Sequence changes in a minibinder against a Ferruginibacter DUF4251 domain-containing protein

The starting design was a 63-residue minibinder with two main helices, and it had no dependable placement on its target, a DUF4251 domain-containing protein from Ferruginibacter. All structures and binding outcomes described here were computed, not measured.

Target sequence (possibly one domain of the protein): MKAIKNLCPFLLFFSLIAFNLQVANAQKTKTAKTEIIKNLIDSQRYVFHAQYVMPANGSQRFLTSDYLVTVLKDSVISDLPFFGRAYSAPMNPTDGGIKFTSTNFWYKLENKKKGGWDIIIKPKDAPDVQQFALSVFENGNASLQVISINRQPISFNGYVEGIKKNKAD

Starting binder: SPNERELARLKAERAALNAAIIAAYDAGPSPETEELLDELYDMMADVNFAISQAKLRIEEEQQ

Computed backbone of the complex, before any changes:
């Protein structure tokens, strides 16, 4: 009889401890992830993975191929698709996407007040791209707006991740 | 390997989340779909991060 009465407070106490451990683990994991993303952005050595494309006119589409923007201190490498209206025909038929390597560009990184980063990239040596506006959230989600000279603006949702350091062989 | 099975599981989870996100967009704008999309994108961020970490663990196994 009396042992049963004492068991109830222990169950309540254990439940409170389990709940507090759950909250602490979630907070620790979130902070560790944010720090990883922060280090990628601060080092200017990261990849934007495009998962979705939002054309100016039309529905969001899932991208089934690897479409990337690689951002390094000395280069920006874009391999993105394009869907939408072009204001003029491309001069080169192989320029169907947003594909270039820039080694001469303006780069600005700003920390957002409520967390995350805004990055502006203005290539000086890309044929049609006027600006990449990349918004990165603390959880690694990212969106990219591409402003072009001769094509409608286009946006992508995706995420950022690190570039592998070691290349065996 | 356990990490390769986990990666496959996470990729399947990502595919399911993607289908839900597309369905939410196709349902059209509303306060309900905006709240749903916020939740789905948060879950997608977690899955994308877990996939990136699983890939790193698989690479460590192969060294």
């Amino acid at each position: 009889m009396k042992a049963i009465k004492n068991l109830c407070p222990f169950l309540l106490f254990f439940s409170l401890i389990a709940f507090n451990l759950q909250v602490a683990n979630a907070q620790k994991t979130k902070t560790a992830k944010t720090e990883i993303i922060k280090n990628l952005i601060d080092s200017q050595r990261y990849v934007f993975h495009a998962q979705y494309v939002m054309p100016a006119n039309g529905s969001q589409r899932f991208l089934t191929s690897d479409y990337l923007v690689t951002v390094l201190k000395d280069s920006v490498i874009s391999d993105l698709p394009f869907f939408g209206r072009a204001y003029s025909a491309p001069m080169n038929p192989t320029d169907g996407g947003i594909k270039f390597t820039s080694t001469n560009f303006w780069y600005k990184l700003e920390n957002k007040k409520k967390g995350g980063w805004d990055i502006i990239i203005k290539p000086k040596d890309a044929p049609d791209v006027q600006q990449f506006a990349l918004s990165v959230f603390e959880n690694g989600n990212a969106s990219l707006q591409v402003i072009s000279i001769n094509r409608q603006p286009i946006s992508f949702n995706g995420y950022v991740e690190g570039i592998k350091k070691n290349k065996a062989d | 390997s356990p990490n390769e099975r986990e990666l496959a599981r996470l990729k399947a989870e990502r595919a399911a989340l993607n289908a839900a996100i597309i369905a939410a967009y196709d349902a059209g704008p509303s306060p309900e779909t905006e709240e749903l999309l916020d939740e789905l994108y948060d879950m997608m961020a977690d899955v994308n991060f877990a996939i990136s970490q699983a890939k790193l663990r698989i690479e460590e196994e192969q060294q």

Each candidate was compared with the parent sequence, meaning the best design up to that point. Residues belong to the binder unless identified as the target's.

(1) N18H put an imidazole ring in place of an amide in helix 1. With the parent sequence unsettled on the target, N18 had no assignable partner. Predicted affinity was about the same. The candidate's placement was equally uncertain, and the change was not kept.

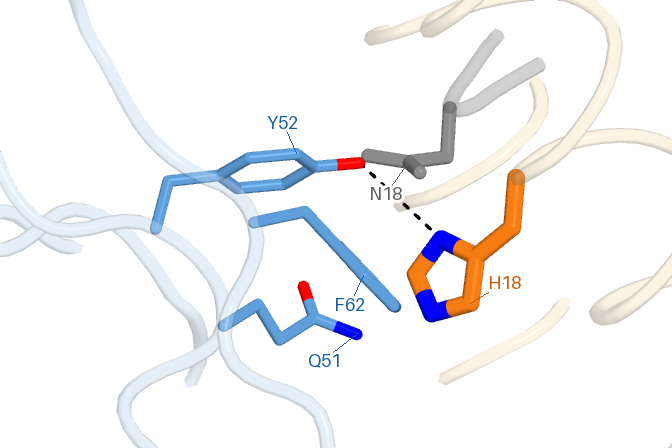
N18H near target Q51, Y52 and F62, with the old side chain gray, the new one orange and target residues blue. Only one of the repeated predictions is pictured each time, with dashes for its possible hydrogen bonds; only those that persist from model to model count as bonds in the text.

(2) M44V exchanged a flexible methionine in helix 2, also without known contacts, for a short, branched valine. This left predicted affinity essentially level. No reliable binding position emerged, and M44 stayed.

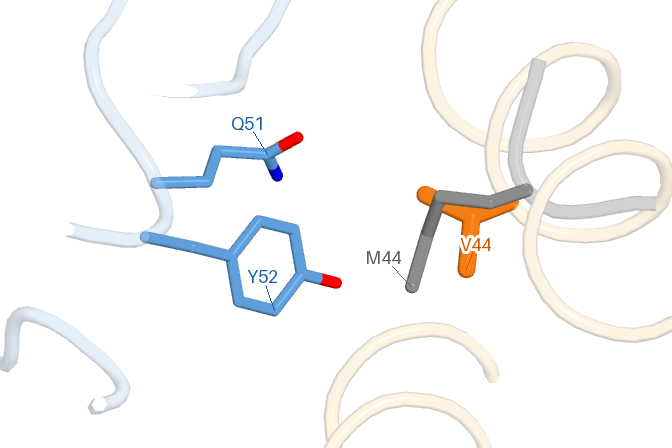
M44V with target Q51 and Y52.

(3) I21L and F49L placed a leucine in each helix, at positions with no established partners. Predicted affinity fell. The candidate still lacked a clear pose, so the loss could not be traced to either change, and both were dropped.

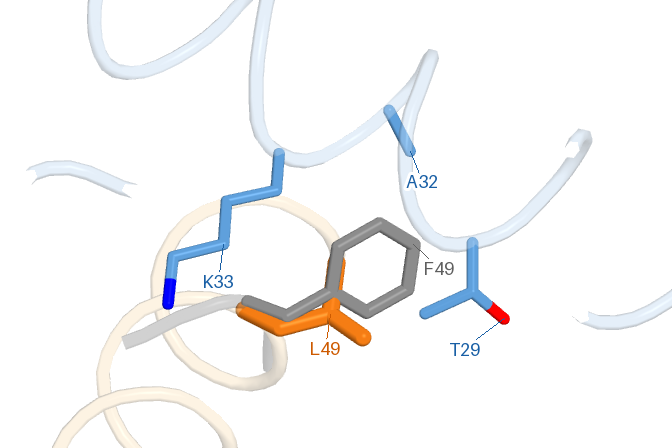
F49L with target T29, A32 and K33, the old binder laid onto the new pose.

(4) Y25S removed an aromatic ring from helix 1, while N48M replaced an amide in helix 2 with a nonpolar chain. Neither original residue had defined contacts. The pair lowered predicted affinity and was discarded. The binder remained unplaced, leaving the cause open.

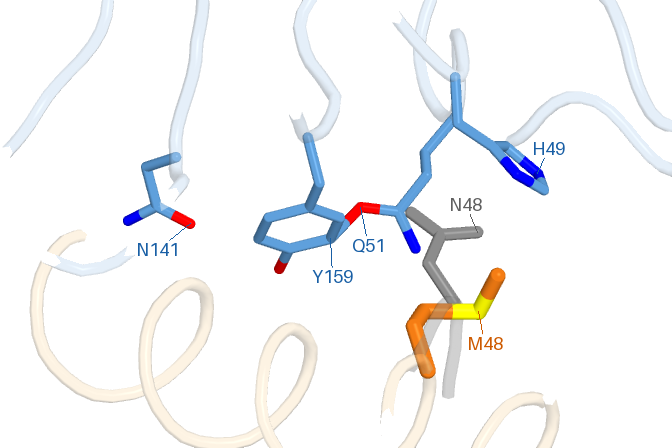
N48M with target H49, Q51, N141 and Y159.

(5) A45L enlarged a small helix 2 residue whose target neighbours could not be assigned. A fall in predicted affinity followed, and the leucine was not retained. The added bulk may have been hard to accommodate, but there was no trustworthy pose in which to check.

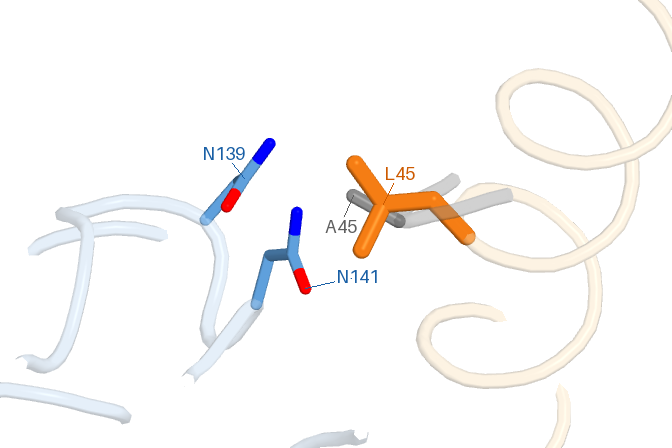
A45L with target N139 and N141.

(6) D42F in helix 2 and E59Y in the C-terminal loop replaced acidic residues, neither with a known partner, by aromatic ones. Predicted affinity declined. The added rings did not settle the binder on the target, and the parent sequence stood.

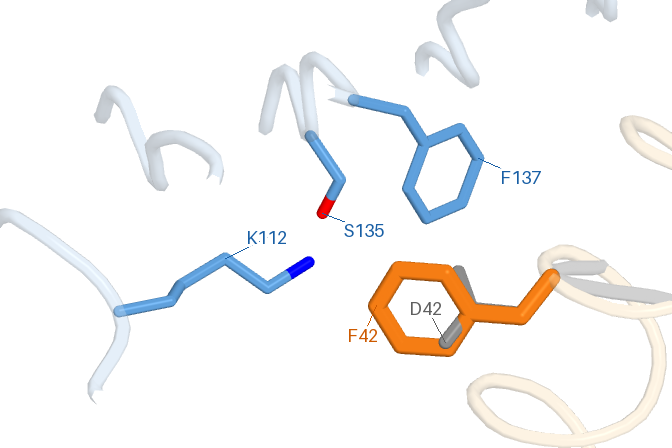
D42F with target K112, S135 and F137, the old binder laid onto the new pose.

(7) A45G removed a methyl group from helix 2, and E59P put proline in the C-terminal loop. The old residues had no dependable contacts. Predicted affinity rose, and this candidate became the parent sequence. The binder now took a defined position, with G45 just grazing target N139 and N141 and P59 making no lasting contact. Glycine plausibly let the helix lie closer to the target, although this candidate alone could not separate the two changes.

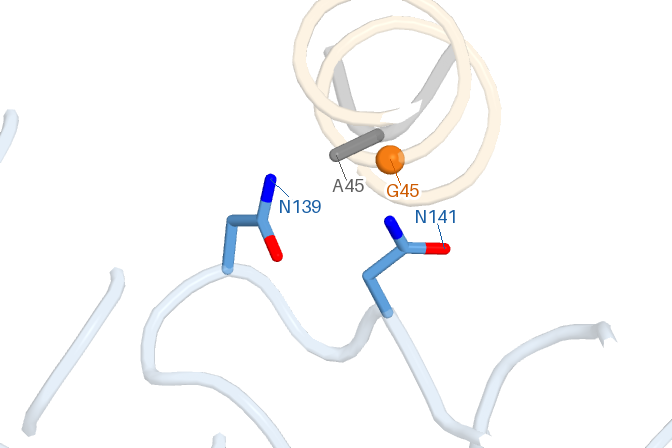
A45G with target N139 and N141.

(8) Q53Y introduced a large ring at a helix 2 position that only brushed target I36. Predicted affinity fell, and the pose became uncertain again. Tyrosine may have been too bulky for this edge of the interface, and Q53 was retained.

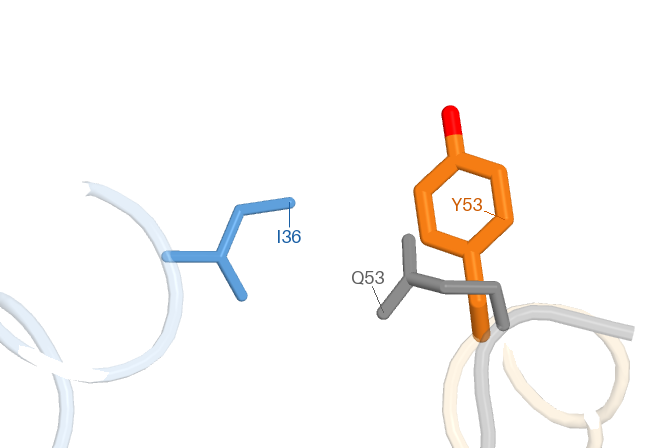
Q53Y with target I36.

(9) N18K lengthened a helix 1 residue that hydrogen-bonded to target Y52 and rested against target F62. There was little change in predicted affinity, so the parent sequence was kept. Lysine preserved the contact with target F62 but lost the hydrogen bond, suggesting that this bond was dispensable.

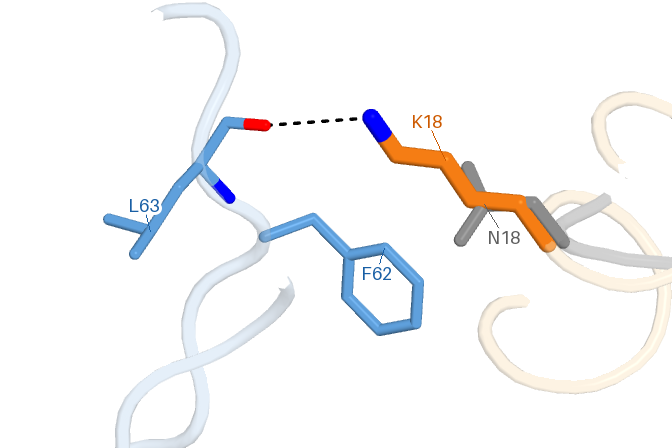
N18K with target F62 and L63, the old binder laid onto the new pose.

(10) I58T and Q63E made the C-terminal loop more polar and more acidic. Neither original residue touched the target consistently. The candidate had lower predicted affinity and no reliable pose, and was set aside. The contacts did not explain the loss.

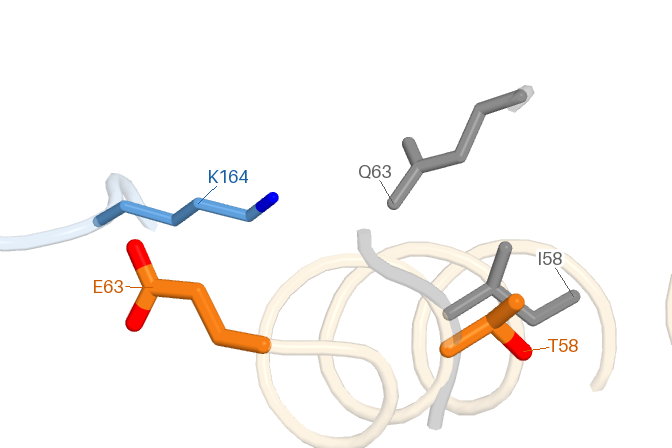
I58T and Q63E with target K164.

(11) N48K altered a helix 2 residue that hydrogen-bonded to target Q51 and lay against target Y159. Predicted affinity fell sharply, and the binder lost its defined position. A compact, neutral amide probably fitted this strand surface in a way that a long, charged lysine could not. N48 stayed.

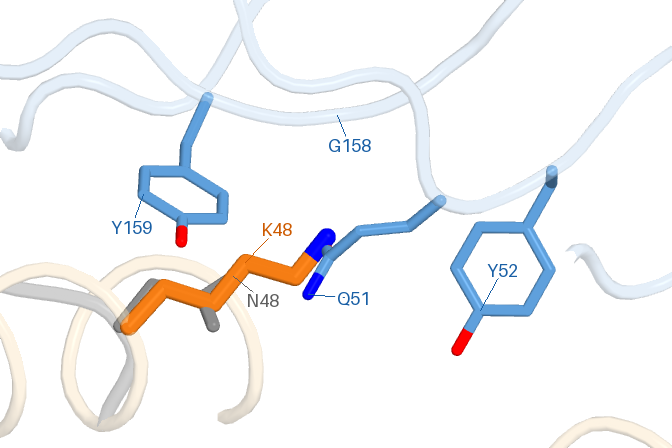
N48K with target Q51, Y52, G158 and Y159, the variant laid onto the earlier design's pose.

(12) F49Y and Q53E were made together in helix 2. F49 was packed against the target helix at K33, I36 and I37, while Q53 made slight contact with target I36. The result was a large fall in predicted affinity, with no clear pose, and neither change was kept. A hydroxyl or a carboxylate beside the target's isoleucines could have been unfavorable, but their effects were not separated.

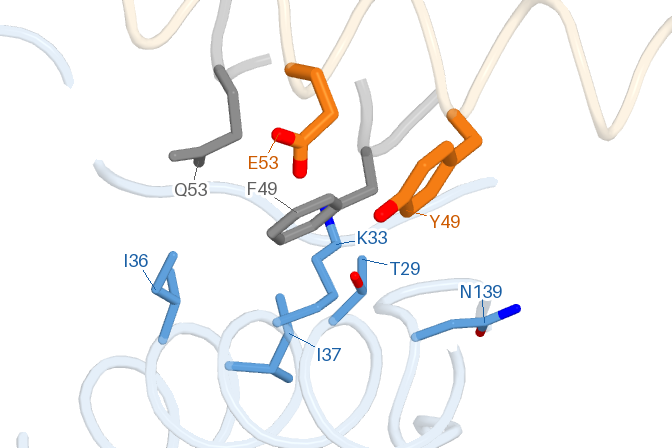
F49Y and Q53E with target T29, K33, I36, I37 and N139.

(13) A50D added a negative charge at a helix 2 position that had no persistent target contact. Predicted affinity rose substantially, making this the new parent sequence. D50 did not engage the target either. Elsewhere, D42 gained a hydrogen bond to target N139, while the backbone hydrogen bond between Y41 and target N141 and the salt bridge between K55 and target E161 disappeared. The effect seemed indirect, perhaps a shift in how the helix sat, and the contacts did not account for its size.

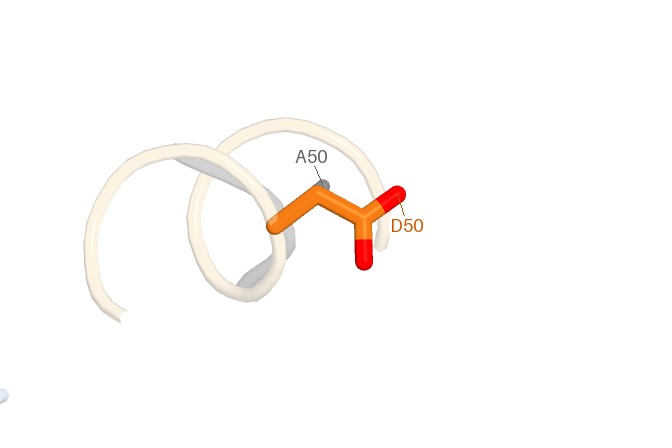
A50D, with no target residue close enough to be drawn.

(14) F49M replaced the ring lying on target K33, I36 and I37 with a flexible, nonpolar chain. Predicted affinity dropped steeply, and the placement became unreliable. Hydrophobicity alone was evidently insufficient, and this patch probably needed the broad, rigid face of phenylalanine. F49 was retained, having also been absent from the poorer candidates 3 and 12.

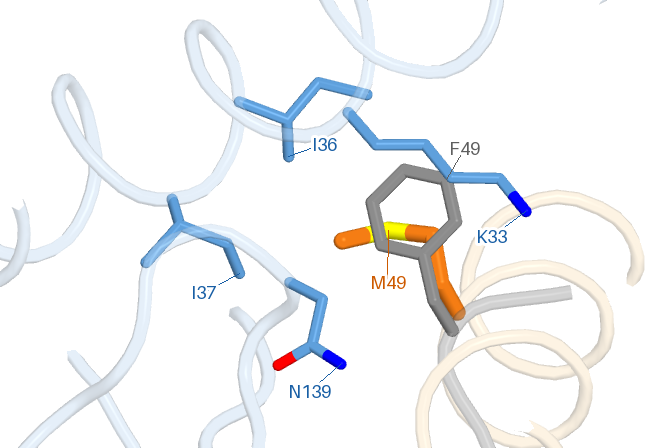
F49M with target K33, I36, I37 and N139.

(15) G45F put a bulky ring where helix 2 passed target N139 and N141 with only the lightest contact. The candidate fell far below the parent sequence in predicted affinity and was rejected. It had no settled pose. Together with the earlier leucine result, this suggested that there was little room for a side chain here.

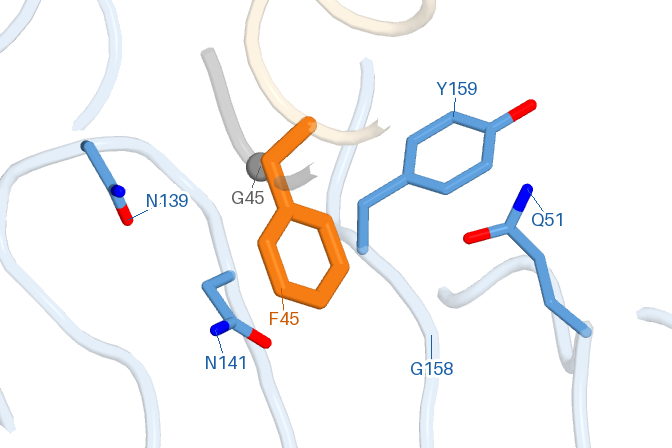
G45F with target Q51, N139, N141, G158 and Y159.

(16) Y25F removed the hydroxyl from a helix 1 tyrosine that both hydrogen-bonded to and leaned on target Q60. A large rise in predicted affinity made this candidate the parent sequence. F25 packed against target Y52, Q60 and R61, and nearby I22 gained contact with target F62. Without a hydroxyl to satisfy, the ring could apparently settle more fully against the target, and the broader packing seemed to outweigh the lost hydrogen bond.

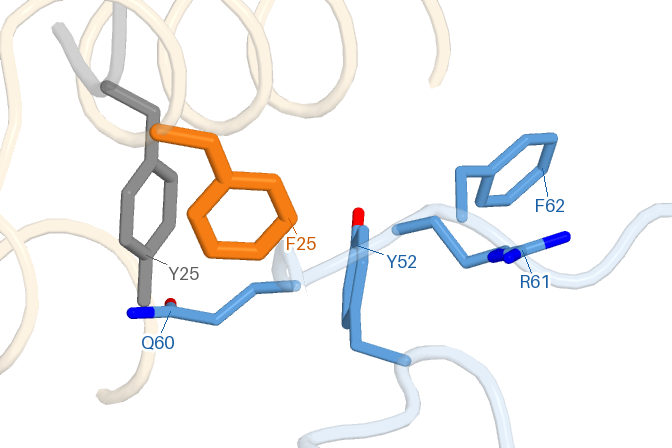
Y25F with target Y52, Q60, R61 and F62.

(17) Y41F made the same substitution in helix 2, where the tyrosine rested on target Y52 and N157. Predicted affinity hardly moved, and Y41 was kept. Phenylalanine preserved those contacts and also reached target M54. The ring therefore appeared to do the work here, with the hydroxyl mattering little.

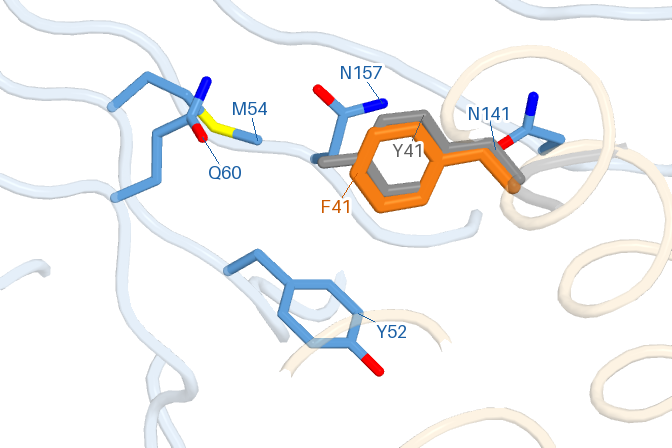
Y41F with target Y52, M54, Q60, N141 and N157.

(18) G45A restored the original methyl group where glycine skimmed target N139 and N141. Predicted affinity fell a long way, and G45 was retained. A45 pressed against target N139, and the interface rearranged. R14 and Y41 gained hydrogen bonds to target Y159 and Q60, respectively, and K55 regained its salt bridge with target E161. However, F25 lost its packing on target R61, Y41 its packing on target N157, and D42 its backbone hydrogen bond to target N139. Even a methyl group seemed enough to displace the helix, and the new polar contacts did not compensate. This single reversal supported glycine as a contributor in candidate 7, whereas P59 was never tested alone.

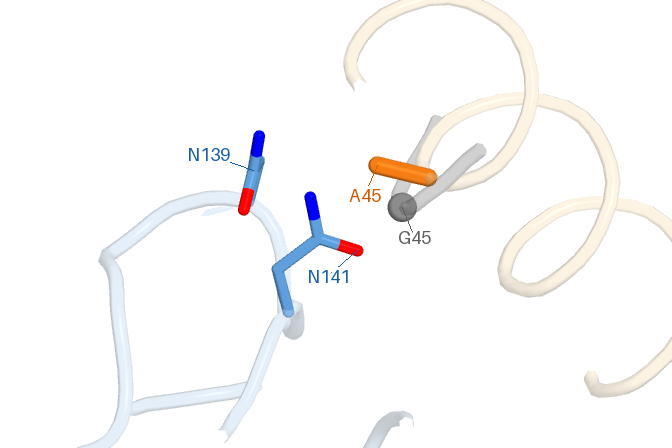
G45A with target N139 and N141.

The best design overall was candidate 16, which carried Y25F, A45G, A50D and E59P. Its predicted affinity was far above that of the starting design, and its interface was modelled with confidence.

Final binder: SPNERELARLKAERAALNAAIIAAFDAGPSPETEELLDELYDMMGDVNFDISQAKLRIPEEQQ

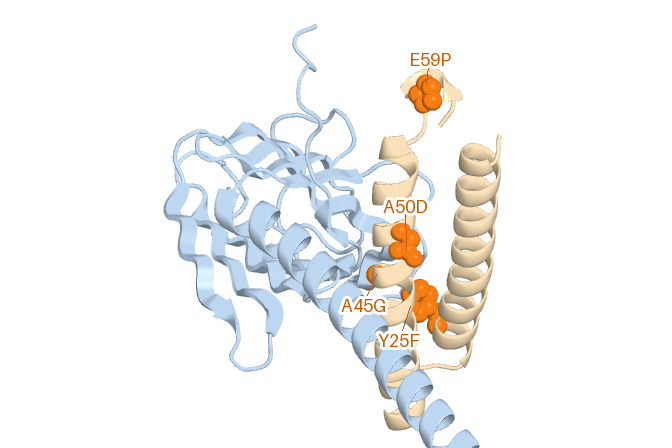
The final complex, with the target pale blue, the binder pale orange and the side chains that differ from the start as orange spheres.

Against this target, the predictions favored a close-lying helix flanked by aromatic packing. On helix 1, N18, I21, I22 and F25 covered the patch formed by target Y52 and the target loop from Q60 to F62. Position 25 was best served by a ring without a hydroxyl, while position 18 tolerated lysine. On helix 2, position 41 accepted either tyrosine or phenylalanine against target Y52 and N157, and position 49 favored phenylalanine against target K33, I36 and I37.

Between those rings, the predictions favored glycine at position 45, opposite target N139 and N141, with short polar side chains around it. N48 hydrogen-bonded to target Q51 and packed on target Y159. D42 and D46 hydrogen-bonded to target N139, D46 also formed a salt bridge with target K33, and S52 hydrogen-bonded to target E161, although none of these three binder residues was varied alone. Aspartate was preferred over alanine at position 50 despite making no steady contact. The predictions argued against even a small side chain at 45, lysine at 48, methionine at 49 and tyrosine at 53, and against trading close packing for extra hydrogen bonds or salt bridges.